# Substitutions in a minibinder against a bacterial DUF4864 protein

## Sequences and site

Target, a bacterial DUF4864 domain-containing protein: MPTSSDSLPAPSPDWSPEDVVRLQVDALGDNDAPHADAGIEAAFRFASPANKRATGPLERFRLLFETEAYGPMLDHDGARYSAVQQTDTQARMGVMLSTESGSVGYVFRLSKQTQAPYQDCWMTDGVRRVPVSSISA

Starting design, a 76-residue minibinder: RRRYRYKLSEEEKSQLERLFAKSPDEIVRYARENPDKMSNKQLLAILNYLMERGNAEHIEVMWELIEKKNGGKLLQ

Here is the predicted structure of the unmutated complex.
């Protein structure tokens, strides 16, 4: 088997924006499999270059999950998803997570990349915590 | 078993609520001028707040403050 990093999901032109959101949320829900903070690493792999400029490198990105905004995503108890709203190049998708403290809502914003190395890949530009009433299941 | 501890005390929350009434520029200035009055968790909360309401300069200054408070290392 390759290293644990080689087995994590990664950007591909074959993933829809919906796939990108689900892959990240699933990985964060089992954050320490196959290794410590593998979920956070997977989410960082899908962060767009623009997003990475504000949140990276991975060491910085990891710290964002030590906030009340992002912390609930780690090892959550389940997710429900809104329909994706998209154009050819932009997408948004709501996520309602079940956590120990109740339901928490997020909106993922994504864009389709136009330049190497991620040409035609949907990647995450940002994730914002929102009131759960804002999310249509 | 979550190893990440992200909850703020009531005093920390109250301080942040008062601070967030100010502009992004004022928030960053306060954090720069009062390093001993801000916990690591509060600095991270300010950073997260500014990711939604500030600009790239605000964000980078907050990263610098977080790193300086920890002797050039990010939090564990």
């Amino acid at each position: 088997m390759p290293t644990s990093s080689d087995s994590l999901p990664a950007p591909s032109p074959d993933w829809s924006p919906e796939d990108v959101v689900r892959l990240q949320v699933d990985a964060l829900g089992d954050n320490d499999a196959p290794h410590a903070d593998a979920g956070i690493e997977a989410a960082f792999r899908f962060a767009s270059p623009a997003n990475k400029r504000a949140t990276g490198p991975l060491e910085r990105f990891r710290l964002l999950f030590e906030t009340e905004a992002y912390g609930p995503m780690l090892d959550h108890d389940g997710a429900r998803y809104s329909a994706v709203q998209q154009t050819d190049t932009q997408a948004r998708m709501g996520v309602m997570l079940s956590t120990e403290s109740g339901s928490v809502g997020y909106v993922f914003r994504l864009s389709k990349q136009t330049q190497a190395p991620y040409q035609d890949c949907w990647m995450t530009d940002g994730v914002r915590r929102v009131p759960v009433s804002s999310i249509s299941a | 078993r979550r190893r990440y501890r992200y909850k703020l005390s009531e005093e920390e929350k109250s301080q942040l609520e008062r601070l967030f009434a100010k502009s992004p520029d004022e928030i960053v200035r306060y954090a720069r001028e009062n390093p001993d009055k801000m916990s690591n968790k509060q600095l991270l909360a300010i950073l997260n707040y500014l990711m939604e309401r500030g600009n790239a300069e605000h964000i980078e200054v907050m990263w610098e403050l977080i790193e300086k408070k920890n002797g050039g290392k990010l939090l564990q």

The site centers on the target's stretch from Ala54 to Leu74, which mixes nonpolar side chains with the charges of Arg60, Glu66 and Glu68. The binder meets it with helices 3 and 4 and both terminal loops. All structures and binding outcomes here are computed by a prediction model, not measured. Each candidate is made from and compared with the reference, the best design up to that point.

## The helical face

Candidate 1 combines W63F and L74A and is predicted to impair binding severely. In the reference, binder Trp63 in helix 4 hydrogen-bonds to the backbone of target Ala54 and rests against target Arg60 and Leu64. Binder Leu74, in the C-terminal loop, touches target Glu59, Arg60 and Leu63. Phenylalanine lacks the hydrogen-bond donor and alanine has little reach, but the candidate has no reliable pose and the two effects cannot be separated.

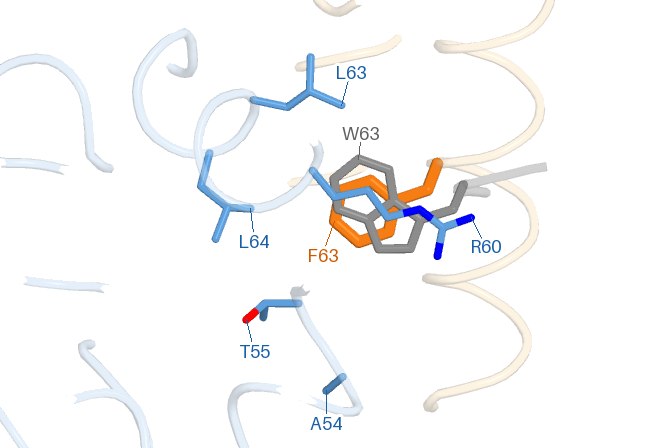
W63F beside target Ala54, Arg60 and Leu64, with the old side chain gray, the new one orange and target residues blue. Dashes in these pictures mark polar contacts in a single prediction; only those that persist from model to model count as bonds in the text.

Candidate 2, L44M in helix 3, outperforms the reference in silico and replaces it. Leucine only grazes target Leu63 and Thr67, whereas methionine packs against both and against Leu64. A longer, flexible nonpolar chain probably fits this patch better. The pose also shifts, and binder Tyr4 takes over from Tyr6 at target Glu68, Gly71 and Pro72.

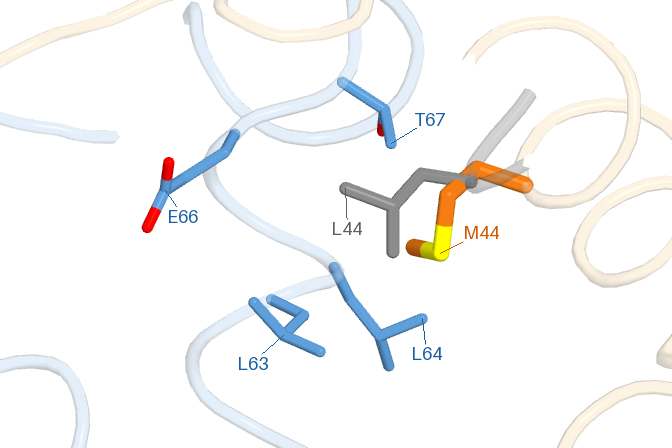
L44M with target Leu63, Leu64 and Thr67.

## The chain ends and helix 4

R1I, in candidate 3, is computed to be favorable and is carried forward. The binder's N-terminal arginine has no stable contact, while the isoleucine hydrogen-bonds through its backbone to target Glu100. Any benefit may therefore come from how the chain end lies rather than from side-chain packing.

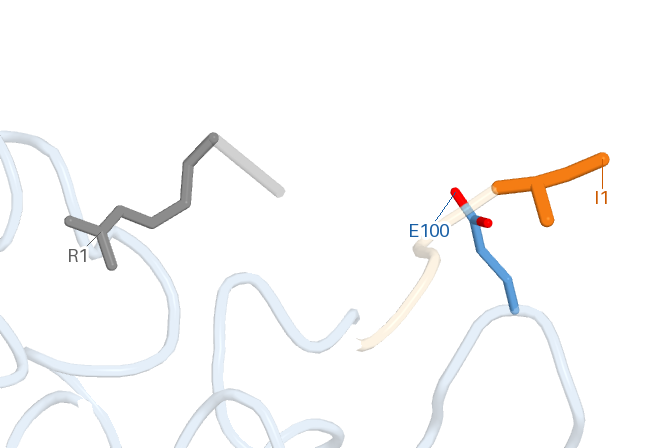
R1I near target Glu100, with the old binder overlaid on the new pose.

Candidate 4 carries K7E, A21K, E60A and L74A, is predicted to strengthen binding, and becomes the reference. The contacts do not readily explain this. Binder residue 7, which lay against target Glu68, now brings a like charge near it, and residue 21 in helix 1 stays off the interface. Binder Ala60 gives up a salt bridge to target Arg60, and Ala74 loses its packing on target Arg60 and Leu63. Elsewhere, binder Leu75 picks up target Leu63, and binder Arg2 hydrogen-bonds to the backbone of target Leu74. No single substitution can be credited.

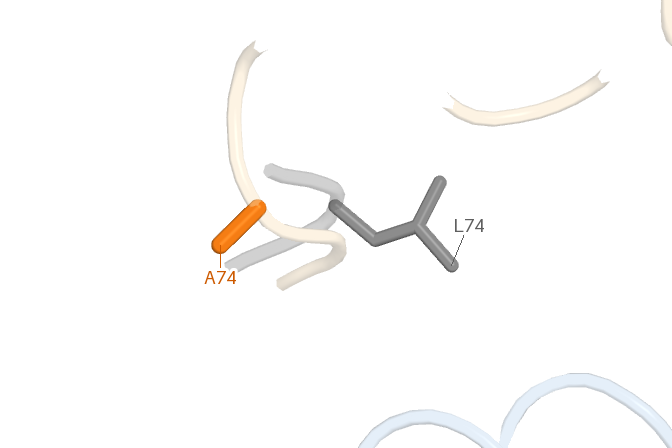
L74A, with the old binder overlaid on the new pose and no target residue near enough to draw.

With W63G, candidate 5 is computed to be strongly unfavorable. Glycine removes the ring that bonds to target Ala54 and covers Arg60 and Leu64, and it may also destabilize helix 4. The model finds no dependable binding mode.

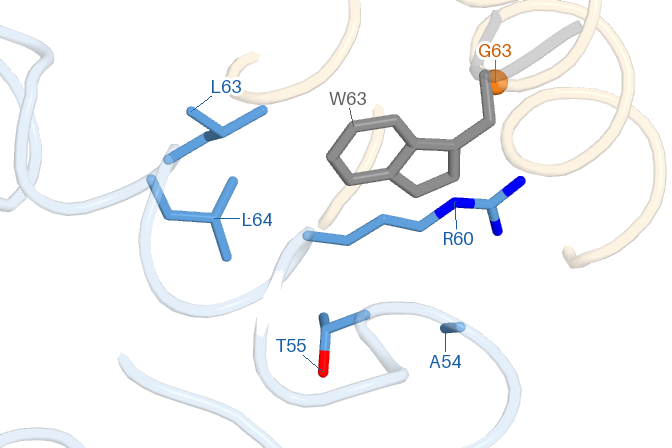
W63G overlaid on the reference pose, near target Ala54, Arg60 and Leu64.

Candidate 6 pairs R2H with E7Y and underperforms in silico. Binder Tyr7 replaces the like-charge approach to target Glu68 with packing, but His2 loses the arginine's hydrogen bonds to target Leu74 and Glu100. The loss at position 2 may outweigh any gain at position 7.

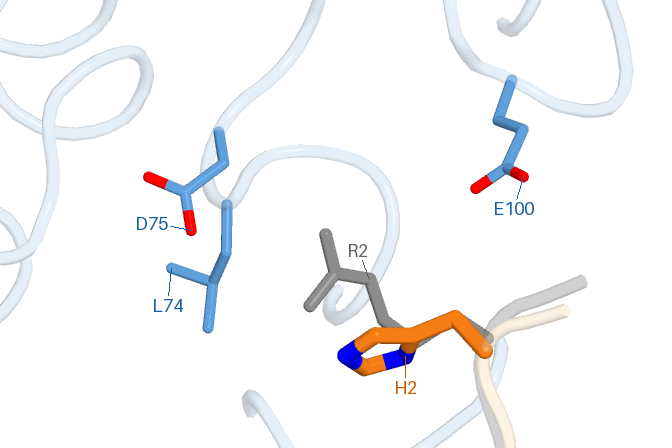
R2H with target Leu74, Asp75 and Glu100.

## Helix 3 and its surroundings

I1R, K13Q, M44L and N48G together, in candidate 7, are predicted to weaken binding greatly. Binder Arg1 gains a salt bridge to target Glu100, while Gln13 in helix 1 loses one to target Glu68. Binder Leu44 keeps only target Thr67, releasing Leu63 and Leu64. Binder Gly48 forfeits the asparagine's hydrogen bond to target Thr67 and its packing on Ala69 and Tyr70. Thinner coverage by helix 3 is a plausible cause, although the set also undoes the favorable R1I.

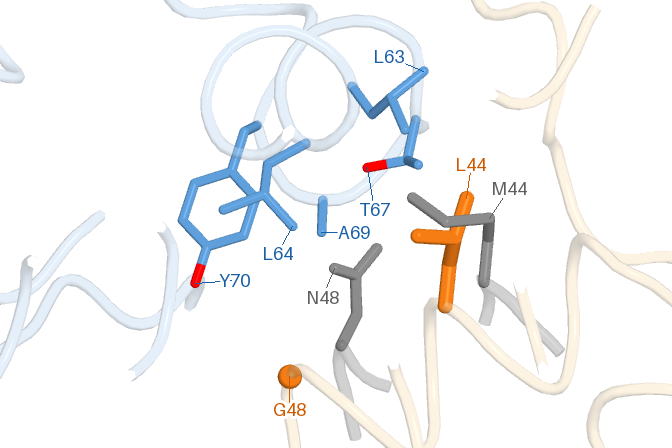
M44L and N48G facing target Leu63, Leu64, Thr67, Ala69 and Tyr70.

Candidate 8, M44Q alone, heavily underperforms in silico and yields no trustworthy pose. Glutamine is about as long as methionine but would put a polar amide against target Leu63 and Leu64. Together with the leucine result, this suggests that position 44 needs both reach and nonpolar character.

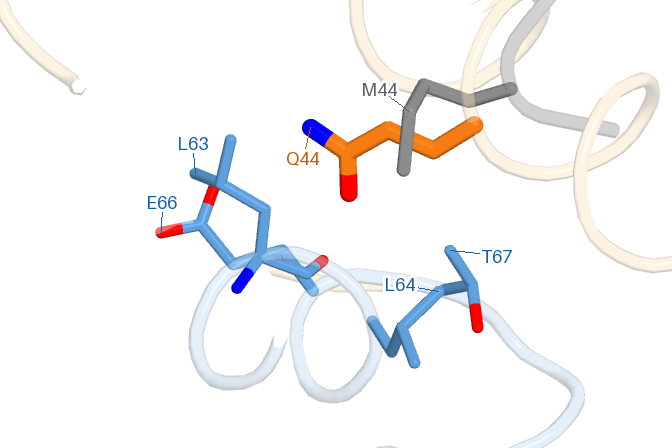
M44Q with target Leu63, Leu64 and Thr67.

## The terminal loops and the region around target Arg60

Candidate 9 contains R2F, E7K, I59G and Q76I and is computed to be highly unfavorable. In the reference, binder Arg2 bonds to target Leu74 and Glu100, and Glu7 sits near target Glu68. Binder Ile59 in helix 4 packs against target Ala54, and Gln76 brushes target Glu59. Removing the arginine or the isoleucine could be costly, but without a reliable pose the cause stays open.

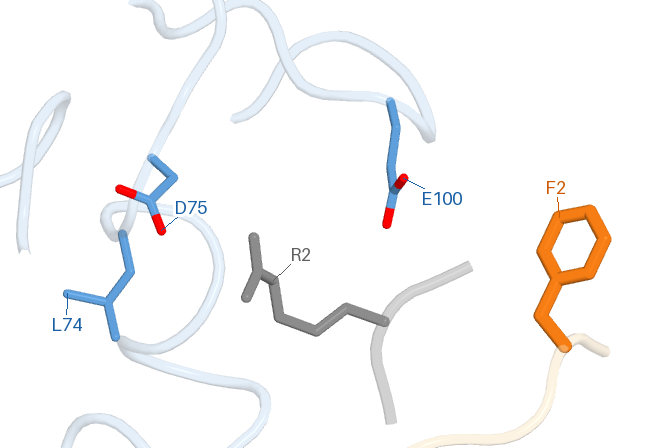
R2F overlaid on the reference pose, near target Leu74, Asp75 and Glu100.

Candidate 10 is W63F by itself, and it is predicted to impair binding sharply. No pose is assigned with confidence. Phenylalanine remains aromatic, so the result points to tryptophan's larger ring, its hydrogen bond to target Ala54, or both.

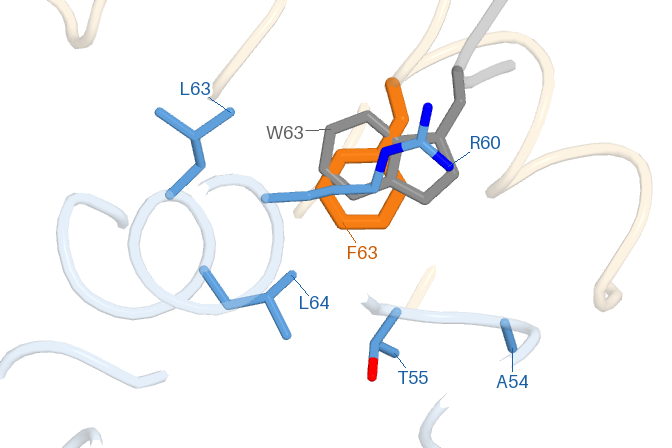
W63F with target Ala54, Thr55, Arg60 and Leu64.

The set E7R, E52K, L75V and Q76A makes candidate 11 underperform by a wide margin in silico, with an uncertain pose. Arginine at binder position 7 should complement target Glu68, but lysine at 52 puts a positive charge where glutamate lay against target Arg128. Binder Val75 and Ala76 shorten side chains that reached target Arg60, Leu63 and Glu59. Repulsion at position 52 is one possible explanation.

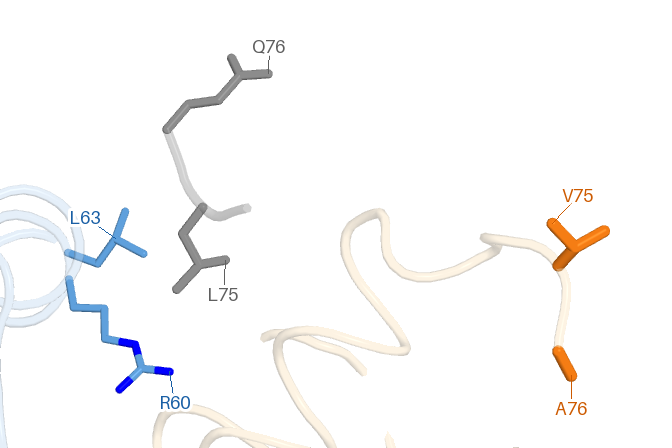
L75V and Q76A overlaid on the reference pose, beside target Arg60 and Leu63.

Candidate 12 introduces I1R, Y4R, R5H and Q76V and is predicted to weaken binding substantially. Binder Tyr4 had covered target Glu66, Thr67, Glu68 and Gly71, whereas arginine there merely grazes target Glu100. Binder His5 leaves target Glu66, Tyr6 loses its backbone pairing with that residue, and Val76 makes no lasting contact. Binder Arg1 and Arg2 form salt bridges to target Asp77 and Asp37, respectively, but these apparently cannot offset the displaced loop.

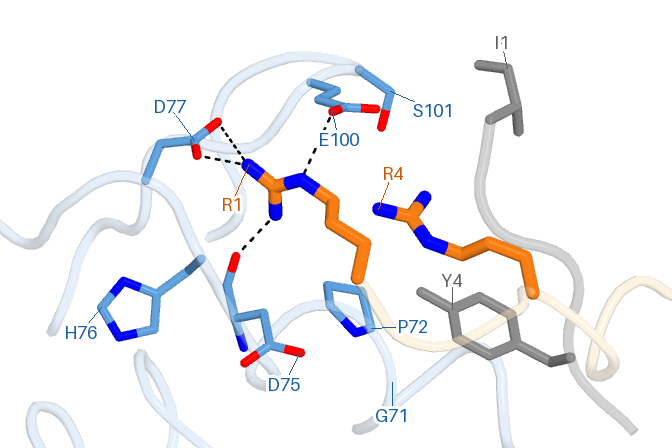
Y4R and I1R with target Gly71, Pro72, Asp75, Asp77 and Glu100.

R5P, in candidate 13, is computed to be very unfavorable and leaves the pose unresolved. Binder Arg5 lies against target Glu66. Proline removes that side chain and the backbone NH, and it may distort the neighboring backbone pairing of binder Tyr6.

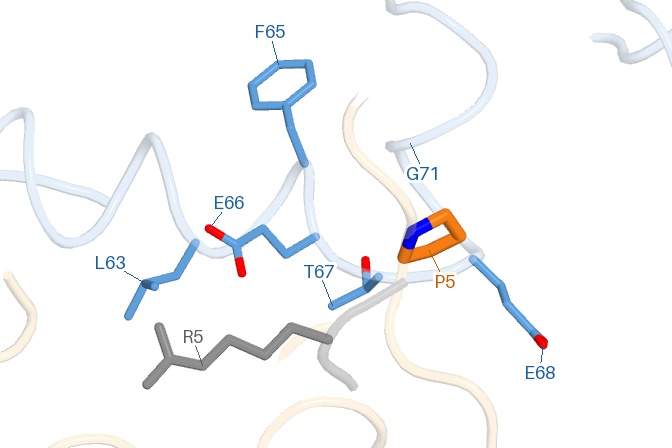
R5P overlaid on the reference pose, near target Phe65, Glu66 and Thr67.

Candidate 14, with E52A and L75F, is predicted to impair binding. Binder Ala52 no longer reaches target Arg128, and Phe75 keeps target Arg60 but trades Leu63 for Glu59. Either the missing acid or the lost nonpolar contact could be responsible.

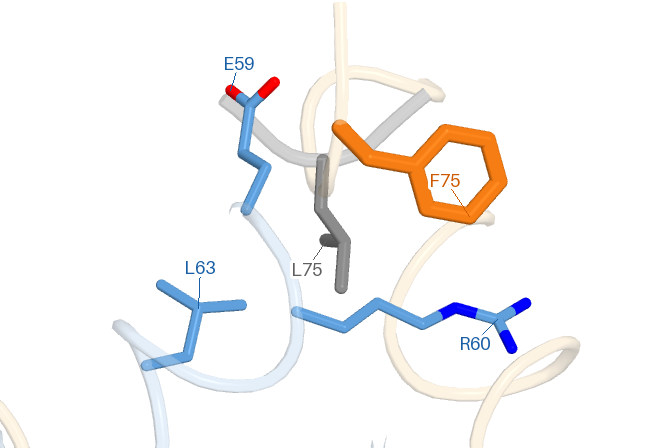
L75F with target Glu59, Arg60 and Leu63.

Combining W63F with E64D, candidate 15 strongly underperforms in silico. Binder Phe63 contacts target Thr55 and Arg60 but loses the bond to Ala54 and the packing on Leu64. Binder Leu47 replaces Met44 against that leucine. Binder Asp64 forms a salt bridge to target Arg60 that the glutamate did not, yet this does not appear to compensate for the tryptophan.

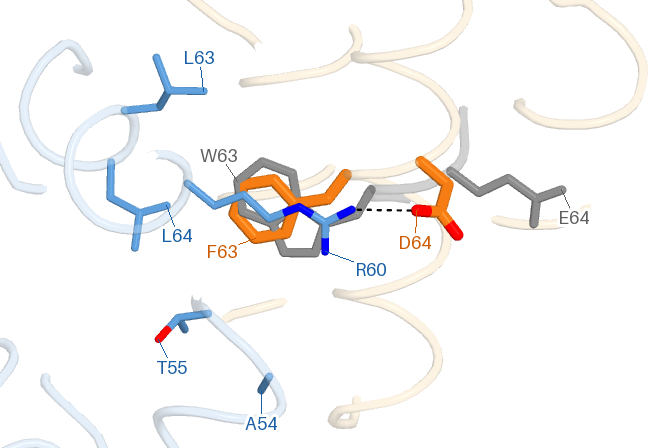
W63F and E64D with target Ala54, Thr55, Arg60 and Leu64.

## The surface around target Thr55 and Tyr70

Candidate 16 brings together R2G, R5P, K13R and M51Y and is predicted to weaken binding drastically. Binder Met51 in helix 3 fits among target Thr55, Leu64 and Tyr70, where a rigid tyrosine may be too bulky. Binder Gly2 drops the side chain that reached target Leu74, while Arg13 keeps a positive charge for target Glu68. There is no reliable pose, and because R5P alone is strongly unfavorable in the model, little can be concluded about the others.

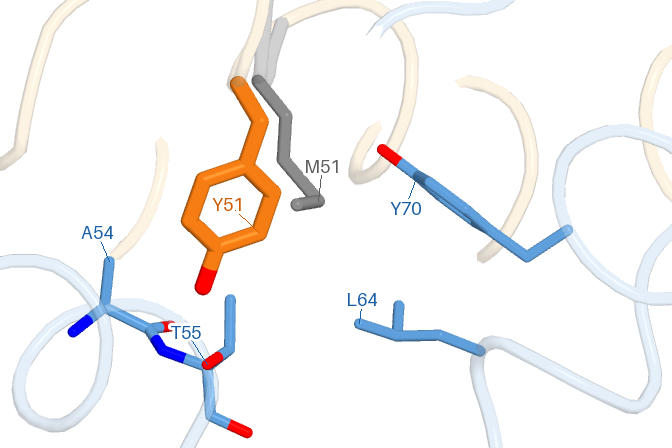
M51Y overlaid on the reference pose, among target Ala54, Thr55, Leu64 and Tyr70.

Candidate 17, K13Q with N48V, is predicted to improve binding and becomes the reference. Binder Gln13 gives up the salt bridge to target Glu68. Binder Val48 retains target Tyr70 but loses the contact with Ala69 and the hydrogen bond to Thr67. Binder Tyr4 gains target Pro72, and binder Arg2 releases target Leu74. A small nonpolar group may suit the Tyr70 ring, although neither substitution is tested alone and the contacts explain the gain only in part.

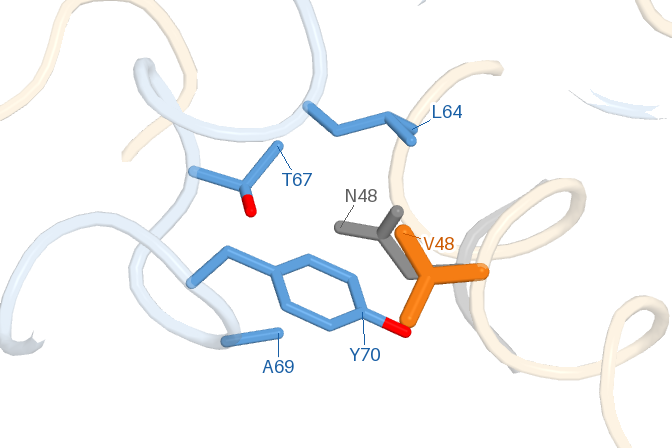
N48V with target Thr67, Ala69 and Tyr70.

On this background, W63F in candidate 18 is computed to be markedly unfavorable. The phenylalanine keeps target Arg60 and adds Thr55, while binder Leu47 and Val48 gain target Leu64 and Ala69, respectively. The hydrogen bond to target Ala54 is absent, and the added packing seems unable to replace it.

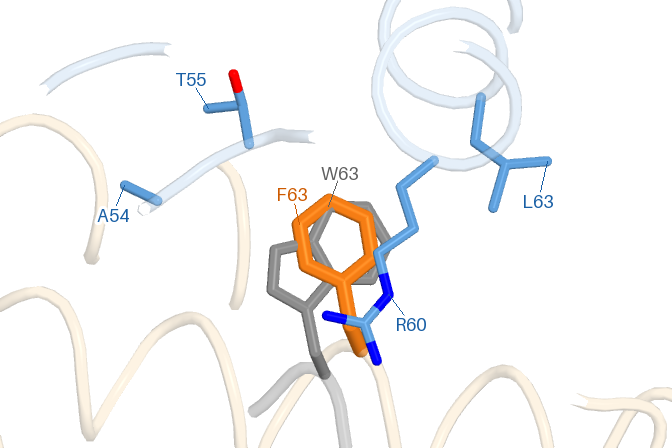
W63F with target Ala54, Thr55, Arg60 and Leu63.

## The resulting interface

Candidate 17 is the best design overall. It has a confidently modelled interface and far outperforms the starting design in silico, carrying R1I, K7E, K13Q, A21K, L44M, N48V, E60A and L74A.

Its sequence: IRRYRYELSEEEQSQLERLFKKSPDEIVRYARENPDKMSNKQLMAILVYLMERGNAEHIAVMWELIEKKNGGKALQ

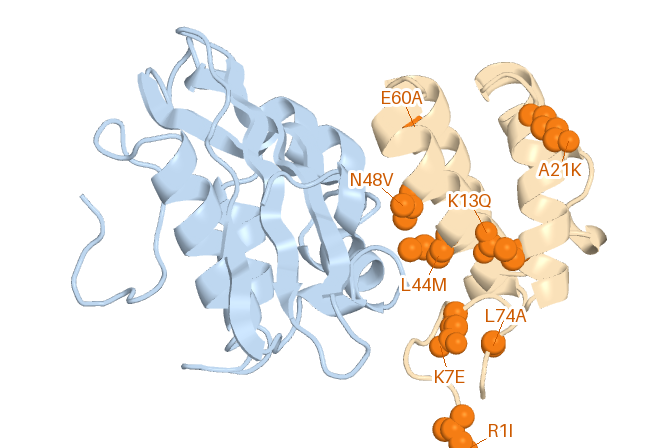
The final complex, with the target pale blue, the binder pale orange and side chains that differ from the start as orange spheres.

The predictions favor tryptophan at binder position 63, donating a hydrogen bond to the backbone of target Ala54, and a long nonpolar methionine at 44 against target Leu63, Leu64 and Thr67. They also favor an N-terminal loop that pairs its backbone with target Glu66 through Arg5 and Tyr6 and lays Tyr4 across the target from Glu66 to Pro72. Isoleucine is preferred to arginine at binder position 1.

Other contacts in the final model are less directly tested. Binder Val48 and Met51 cover target Tyr70, and binder Ile59 rests on target Ala54. Binder Glu52 pairs with target Arg109 and Arg128, and binder Glu67 with target Arg60.

The predictions argue against phenylalanine or glycine at binder position 63, glutamine at 44 and proline at 5. They also discourage trading packing for charge pairs, since several candidates with new salt bridges underperform in silico while both favorable multiple substitutions give one up.